Editing a minibinder against a Providencia beta-1,6-N-acetylglucosaminyltransferase

The target is beta-1,6-N-acetylglucosaminyltransferase from Providencia, possibly a single domain of it: MNYVYAIICHKITNPLIFTVNHLLKSNKSIVLLHIDKKTPKIEREKIYSHLGKHSNLYYIEEQESIDVKWGNFSQIEVMLLLMKKALDFEFQYFSLISGDDIPILSRAC

The starting binder is: MSIEEKLDEVLKLGKEAFKNAKEGDSEETLKIIKKMVDLLEEIMEKADSDSVISNFVKQLWRALKFFLDNPDVLKEFIKEN

Modelled complex:
Amino acid sequence: MNYVYAIICHKITNPLIFTVNHLLKSNKSIVLLHIDKKTPKIEREKIYSHLGKHSNLYYIEEQESIDVKWGNFSQIEVMLLLMKKALDFEFQYFSLISGDDIPILSRAC
Amino acid sequence: MSIEEKLDEVLKLGKEAFKNAKEGDSEETLKIIKKMVDLLEEIMEKADSDSVISNFVKQLWRALKFFLDNPDVLKEFIKEN
């Protein structure tokens, strides 16, 4: 039984590091990490360096990554990509977590 | 259809929706989004309310439902693409 956590981020932050490391403590958890397409290569390398390699951590490949535009249809595209990747695992639970504040469509402030 | 099979169909419809959106066909895109919303509602009706998969399905449903309720917003994004 696996819990799949899909995380969307665009830069390395302390909340991202904490969240990923916390989830990875369980051997039943699988973390799918989507780094935004527009994230510079240097910043992608910082994310890889800080989070590292784990058997239950899967990075979405840069060529598959989506340029997520705030309040845009591309947010749905990244959600569908992550669902597709999650279906490669036999899971009982799937959750989407934002590693940064990516609002779904127009949020009134 | 099982929940997993319904999710696979949603993925297939999502690919078609993006294809039609890139071709500028906002009316066909909205029709496909309606089909996706209907499938997600079927999943939410059958899923255990405490399920984490129900939370993801609800988030996806909300995002798609927004475009059905606000078709001019979708048309604007397609036009800008």

All structures and binding effects here are computed rather than measured, and may be mistaken.

1. What happens when the binder takes V10->P, K15->L, F18->V and L60->T together? On the target, V10 grazes L80 and M83, K15 sits near the like-charged K84, F18 rests on F73, I76 and E77, and L60 covers M79 and L80. The predicted effect is about neutral, so the starting binder remains the working design. The pose shifts, V18 loses target I76, and P10 and T60 make little contact. Removing the charge repulsion and gaining a salt bridge from binder K22 to target E77 may offset the lost packing.

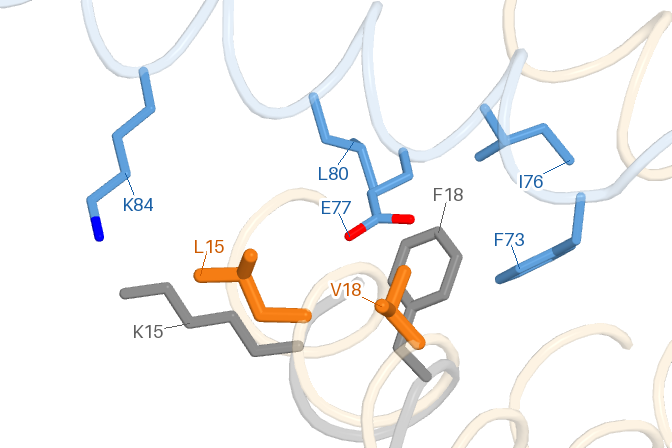
Binder edits F18->V and K15->L near target F73, I76, E77, L80 and K84, with old side chains gray, new ones orange and target residues blue. The close-ups each come from a single predicted structure, whose polar contacts are dashed; the description keeps to bonds found in a majority of the models.

2. How does F56->A fare, given that this ring in binder helix 3 lies against target M79, M83 and F94? It brings a predicted loss, and no reliable pose emerges. A methyl group probably cannot fill the hydrophobic space the ring occupied.

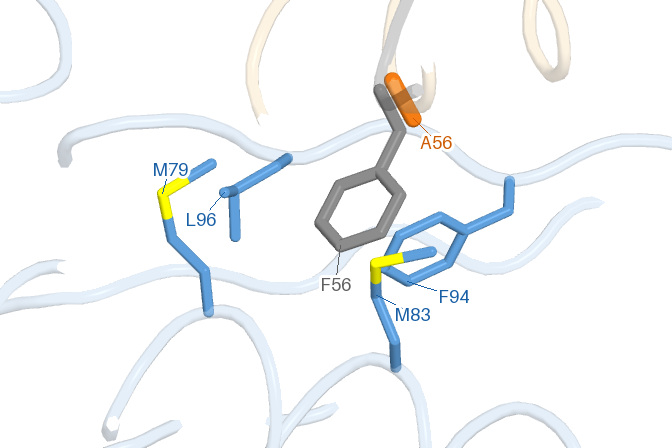
Binder F56->A beside target M79, M83, F94 and L96.

3. What about combining F56->L with L11->A and L60->Q? Besides the ring's contacts, this involves those of binder L11 with target L80, M83 and K84, and of binder L60 with target M79 and L80. The set is disfavored by the calculation, which leaves the binder's placement uncertain. Less bulk and a polar amide may suit this greasy surface poorly, though no single edit can be blamed.

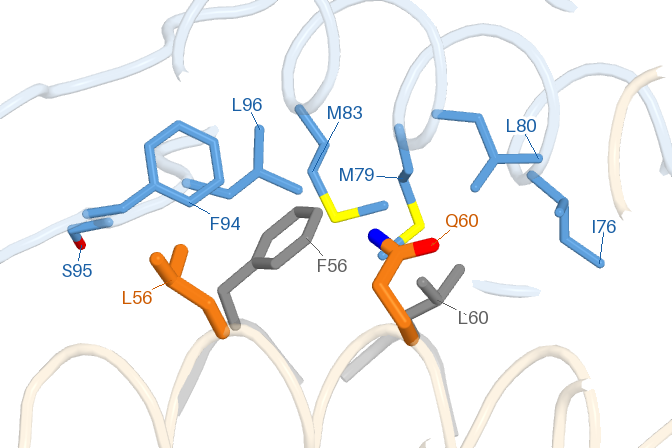
Binder F56->L and L60->Q, overlaid on the earlier pose, near target M79, L80, M83 and F94.

4. Does I53->G help or hurt in the binder loop before helix 3, where the isoleucine only brushes target F91 and F94? The modelled interface improves greatly, and this becomes the working design. G53 itself just skims target Y93 and F94, but binder L7 now reaches target L87, binder L60 reaches target M83, and the K15 repulsion disappears. Shedding a branched side chain plausibly lets the loop relax and the helices settle.

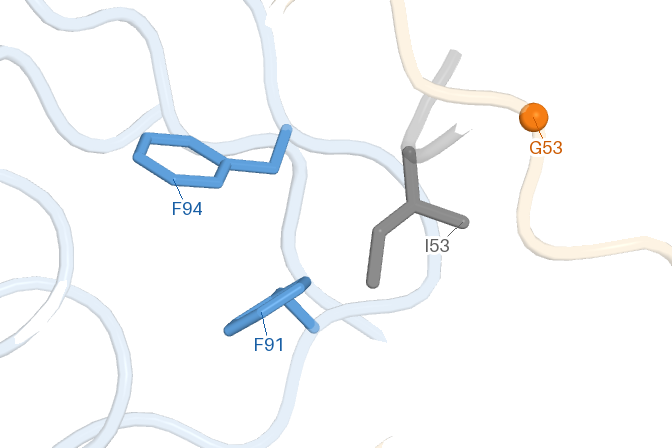
Binder I53->G beside target F91 and F94.

5. What follows from V10->L, L11->F and F77->L? In binder helix 1, V10 meets target M83 and L11 spans target L80, M83, K84 and L87, while F77 in helix 4 leans on target N72 and F73. A large predicted loss follows, with no dependable pose. All three remain hydrophobic, so shape may be the problem, but their effects cannot be separated.

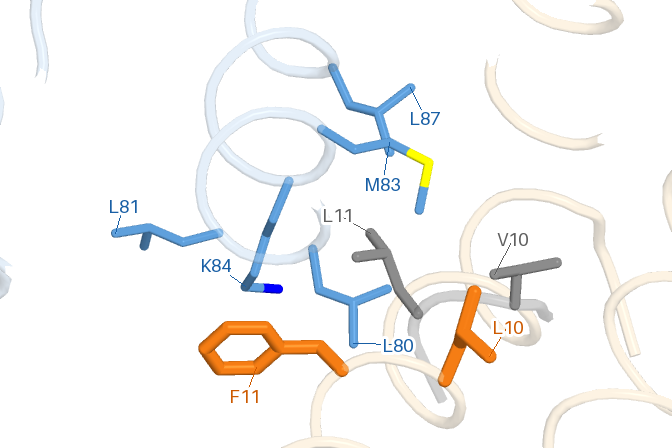
Binder L11->F and V10->L near target L80, M83, K84 and L87.

6. In binder helix 3, L64 sits against target I76, so what does L64->F do? It is predicted to be very harmful, and the complex cannot be modelled with confidence. A rigid ring may be too bulky for the space between the helices.

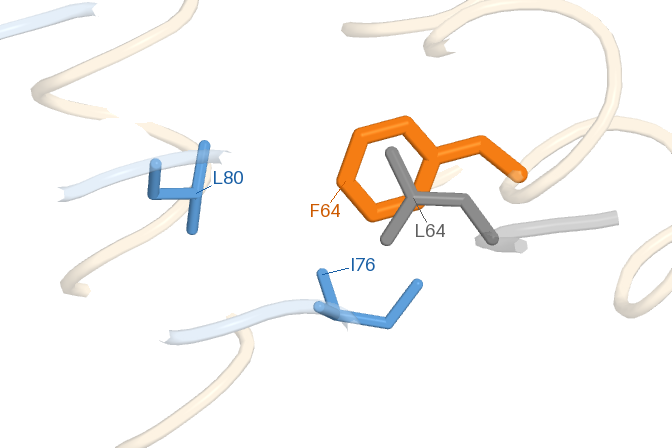
Binder L64->F beside target I76 and L80.

7. How do V10->K, G53->H and Q59->G work out? Binder V10 touches target M83, G53 lies lightly against target Y93 and F94, and Q59 packs against target L96 and hydrogen-bonds to its backbone. The modelled interface deteriorates sharply, leaving no trustworthy pose. A charge by the methionine, renewed bulk in the loop and a helix-weakening glycine could each contribute.

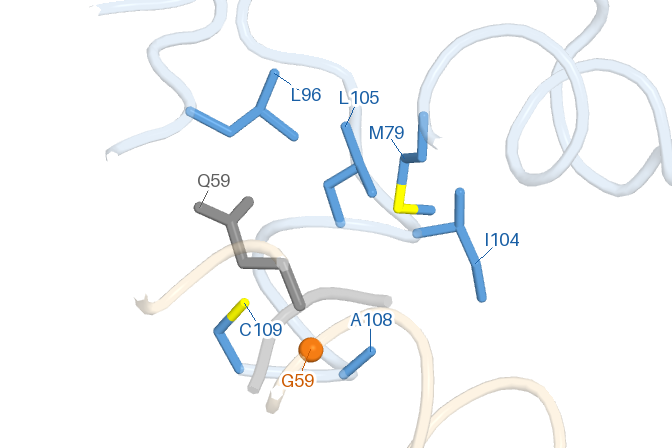
Binder Q59->G near target M79, L96 and I104.

8. What if binder L64, the partner of target I76, takes a ring bearing a hydroxyl, through L64->Y? The predicted effect is strongly negative, again without a credible pose. Phenylalanine and tyrosine fare alike, which points to ring size or shape more than polarity.

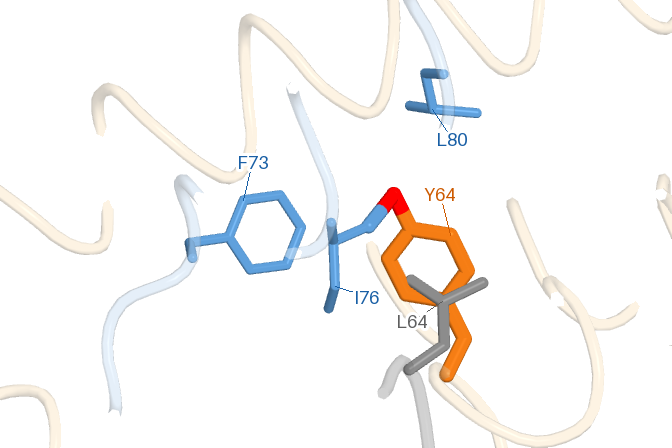
Binder L64->Y beside target F73, I76 and L80.

9. Where do L11->T, R62->F, F66->K and V73->W lead? Binder L11 covers target L80, M83, K84 and L87, whereas R62 only grazes target I104, and F66 and V73 graze target G71. The result is a predicted loss. Binder F62 finds target A108, K66 brushes R107 and A108, W73 presses on G71, and binder E80 hydrogen-bonds to target N72. However, T11 keeps only target K84, binder L7 leaves target L87, and the K15 repulsion returns. The peripheral additions probably cannot repay the loosening of helix 1.

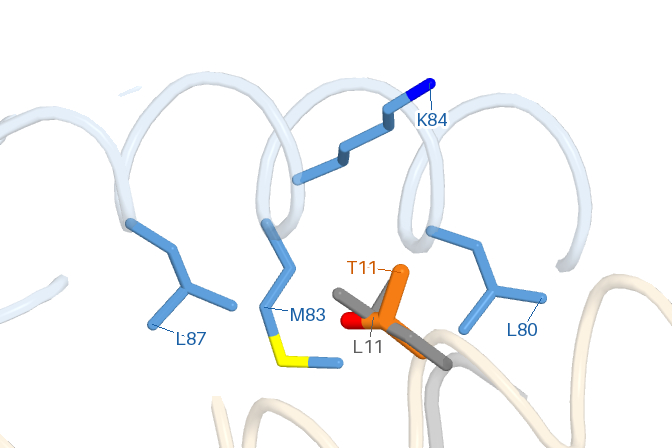
Binder L11->T near target L80, M83, K84 and L87.

10. What does one methyl group do, added by G14->A where binder helix 1 just meets target L80? The calculation strongly disfavors it. A14 does pack against target L80, but binder I33 loses target F73. Alanine usually suits helices, yet here it may act as a wedge where glycine allowed a close approach.

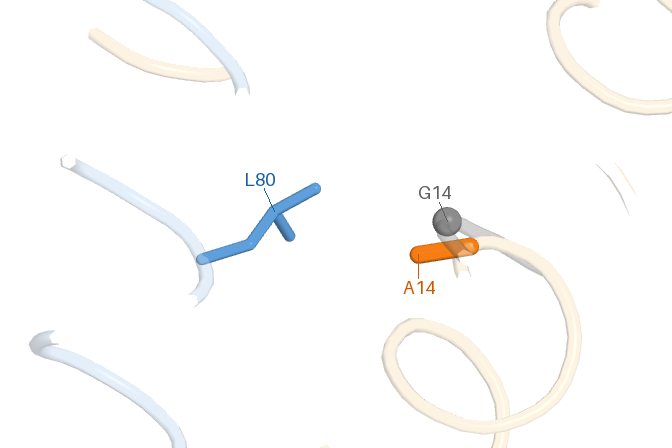
Binder G14->A beside target L80.

11. Does E4->H matter, when this glutamate early in binder helix 1 has no lasting contact with the target? It gives a predicted gain and joins the working design. H4 lies against target L87 and F91, where a largely neutral ring presumably fits better than a carboxylate.

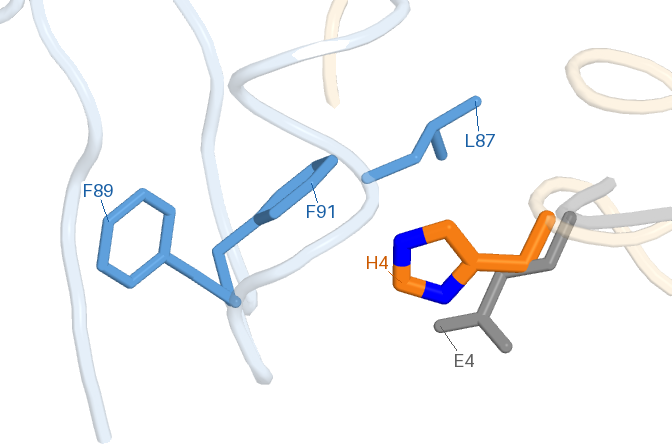
Binder E4->H near target L87, F89 and F91.

12. How does F56->A behave in the current working design, where the ring contacts target M79, M83, F94 and L96? The predicted loss is large. A56 touches only target F94 and S95, so the likely cost is leaving both methionines and L96 without this partner.

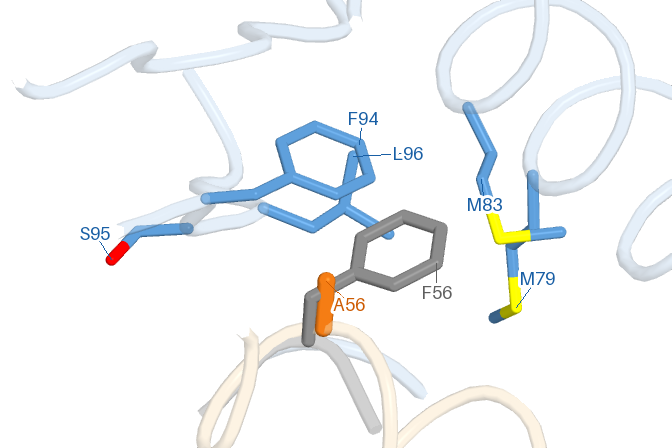
Binder F56->A near target M79, M83, F94, S95 and L96.

13. Can the target tell isomers apart, if I33->L alters the binder helix 2 residue touching its F73? The edit is predicted to be harmless but no real help, and is not kept. L33 makes the same contact, suggesting that branching matters little here.

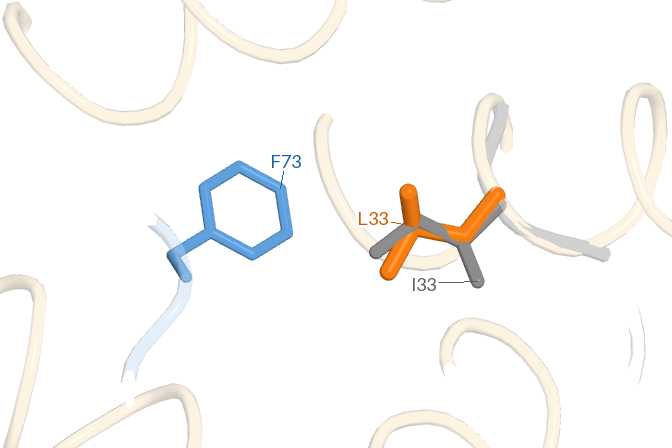
Binder I33->L beside target F73.

14. What happens when F56->A comes with S54->L and K65->M? Binder F56 still contacts target M79, M83, F94 and L96, while S54 and K65 have no steady partners. The combination is favored by the calculation, and all three edits enter the working design. L54 packs against target F91, and M65 stays clear. Backbone hydrogen bonds now join binder G53 to target Q92 and F94, and binder A56 to target F94; binder H4 also bonds to the target's F89 backbone. Since F56->A alone was unfavorable, context matters: perhaps L54 anchors the loop while the smaller alanine lets it lie along the target's strand.

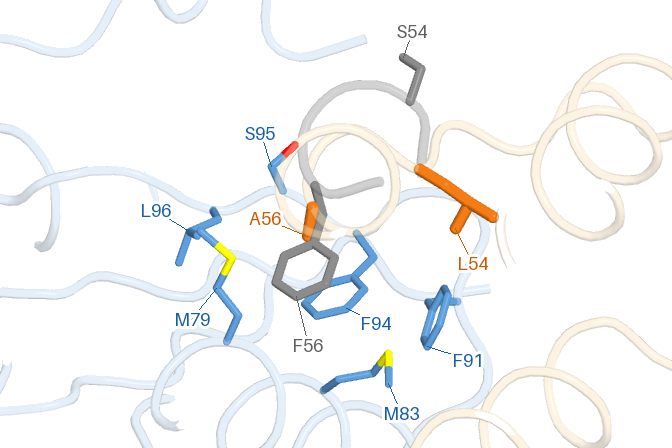
Binder F56->A and S54->L near target M79, M83, F91, F94, S95 and L96.

15. What comes of A21->V, K31->R and N55->P? Binder A21 and K31 make no regular contact, but N55, at the start of helix 3, touches target S95 and hydrogen-bonds to the backbone of target F94 and L96. The predicted effect is positive, and the set is carried forward. V21 reaches target F73, R31 remains unengaged, and P55 rests on target Y93, F94 and S95. The N55 hydrogen bonds are gone, as is the one from binder Q59 to target L96. Added packing and proline's stiffening of the helix start may outweigh them, though neither is tested alone.

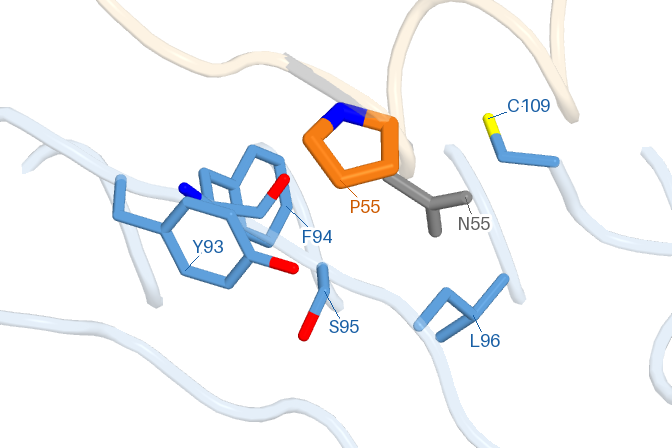
Binder N55->P near target Y93, F94, S95 and L96.

16. How does the binder respond to F18->I, S51->G, Q59->M and F77->Y? Its F18 covers target F73, I76, E77 and L80, S51 has no stable contact, Q59 touches target L96, and F77 meets target N72 and F73. The edits are predicted to be helpful and are adopted. M59 extends across target L96 and I104, Y77 keeps the same partners, and G51 stays free. Yet I18 retains only target E77, and binder I33 and L74 lose target F73. Methionine's flexible, nonpolar chain may help, but the contacts do not fully explain the result.

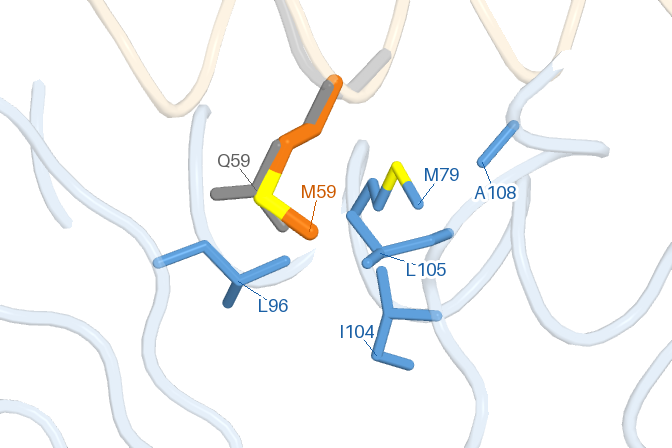
Binder Q59->M near target M79, L96 and I104.

The best design overall, with a large predicted gain over the start and a confidently modelled interface, is: MSIHEKLDEVLKLGKEAIKNVKEGDSEETLRIIKKMVDLLEEIMEKADSDGVGLPAVKMLWRALMFFLDNPDVLKEYIKEN

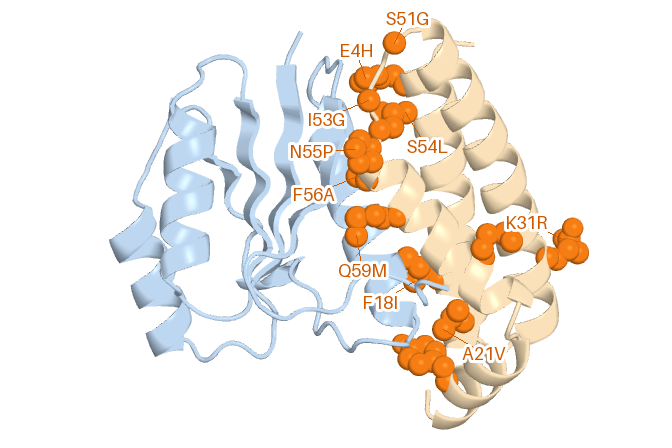
The final complex, with the target pale blue, the binder pale orange and side chains that differ from the start as orange spheres.

The predictions favor a close hydrophobic fit along the target's helix from F73 to L87. Aliphatic binder residues L7, V10, L11, M36, L60 and L64 cover target I76, M79, L80, M83 and L87, while binder V21 and the rings of F67 and Y77 gather around target F73. Rings at binder 4 and leucine at 54 offer a way to reach target F91, though histidine is the only ring tried at 4.

Along the target's Q92 to L96, the calculations favor backbone pairing through the small binder residues G53 and A56, flanked by nonpolar L54, P55 and M59. Glycine at 53 and histidine at 4 have the clearest support, each having been tested alone. The predictions argue against aromatic rings at binder 64, even a methyl at 14, and trimming F56 without accompanying changes. Less directly, they also discourage replacing L11 or bringing a positive charge near target K84.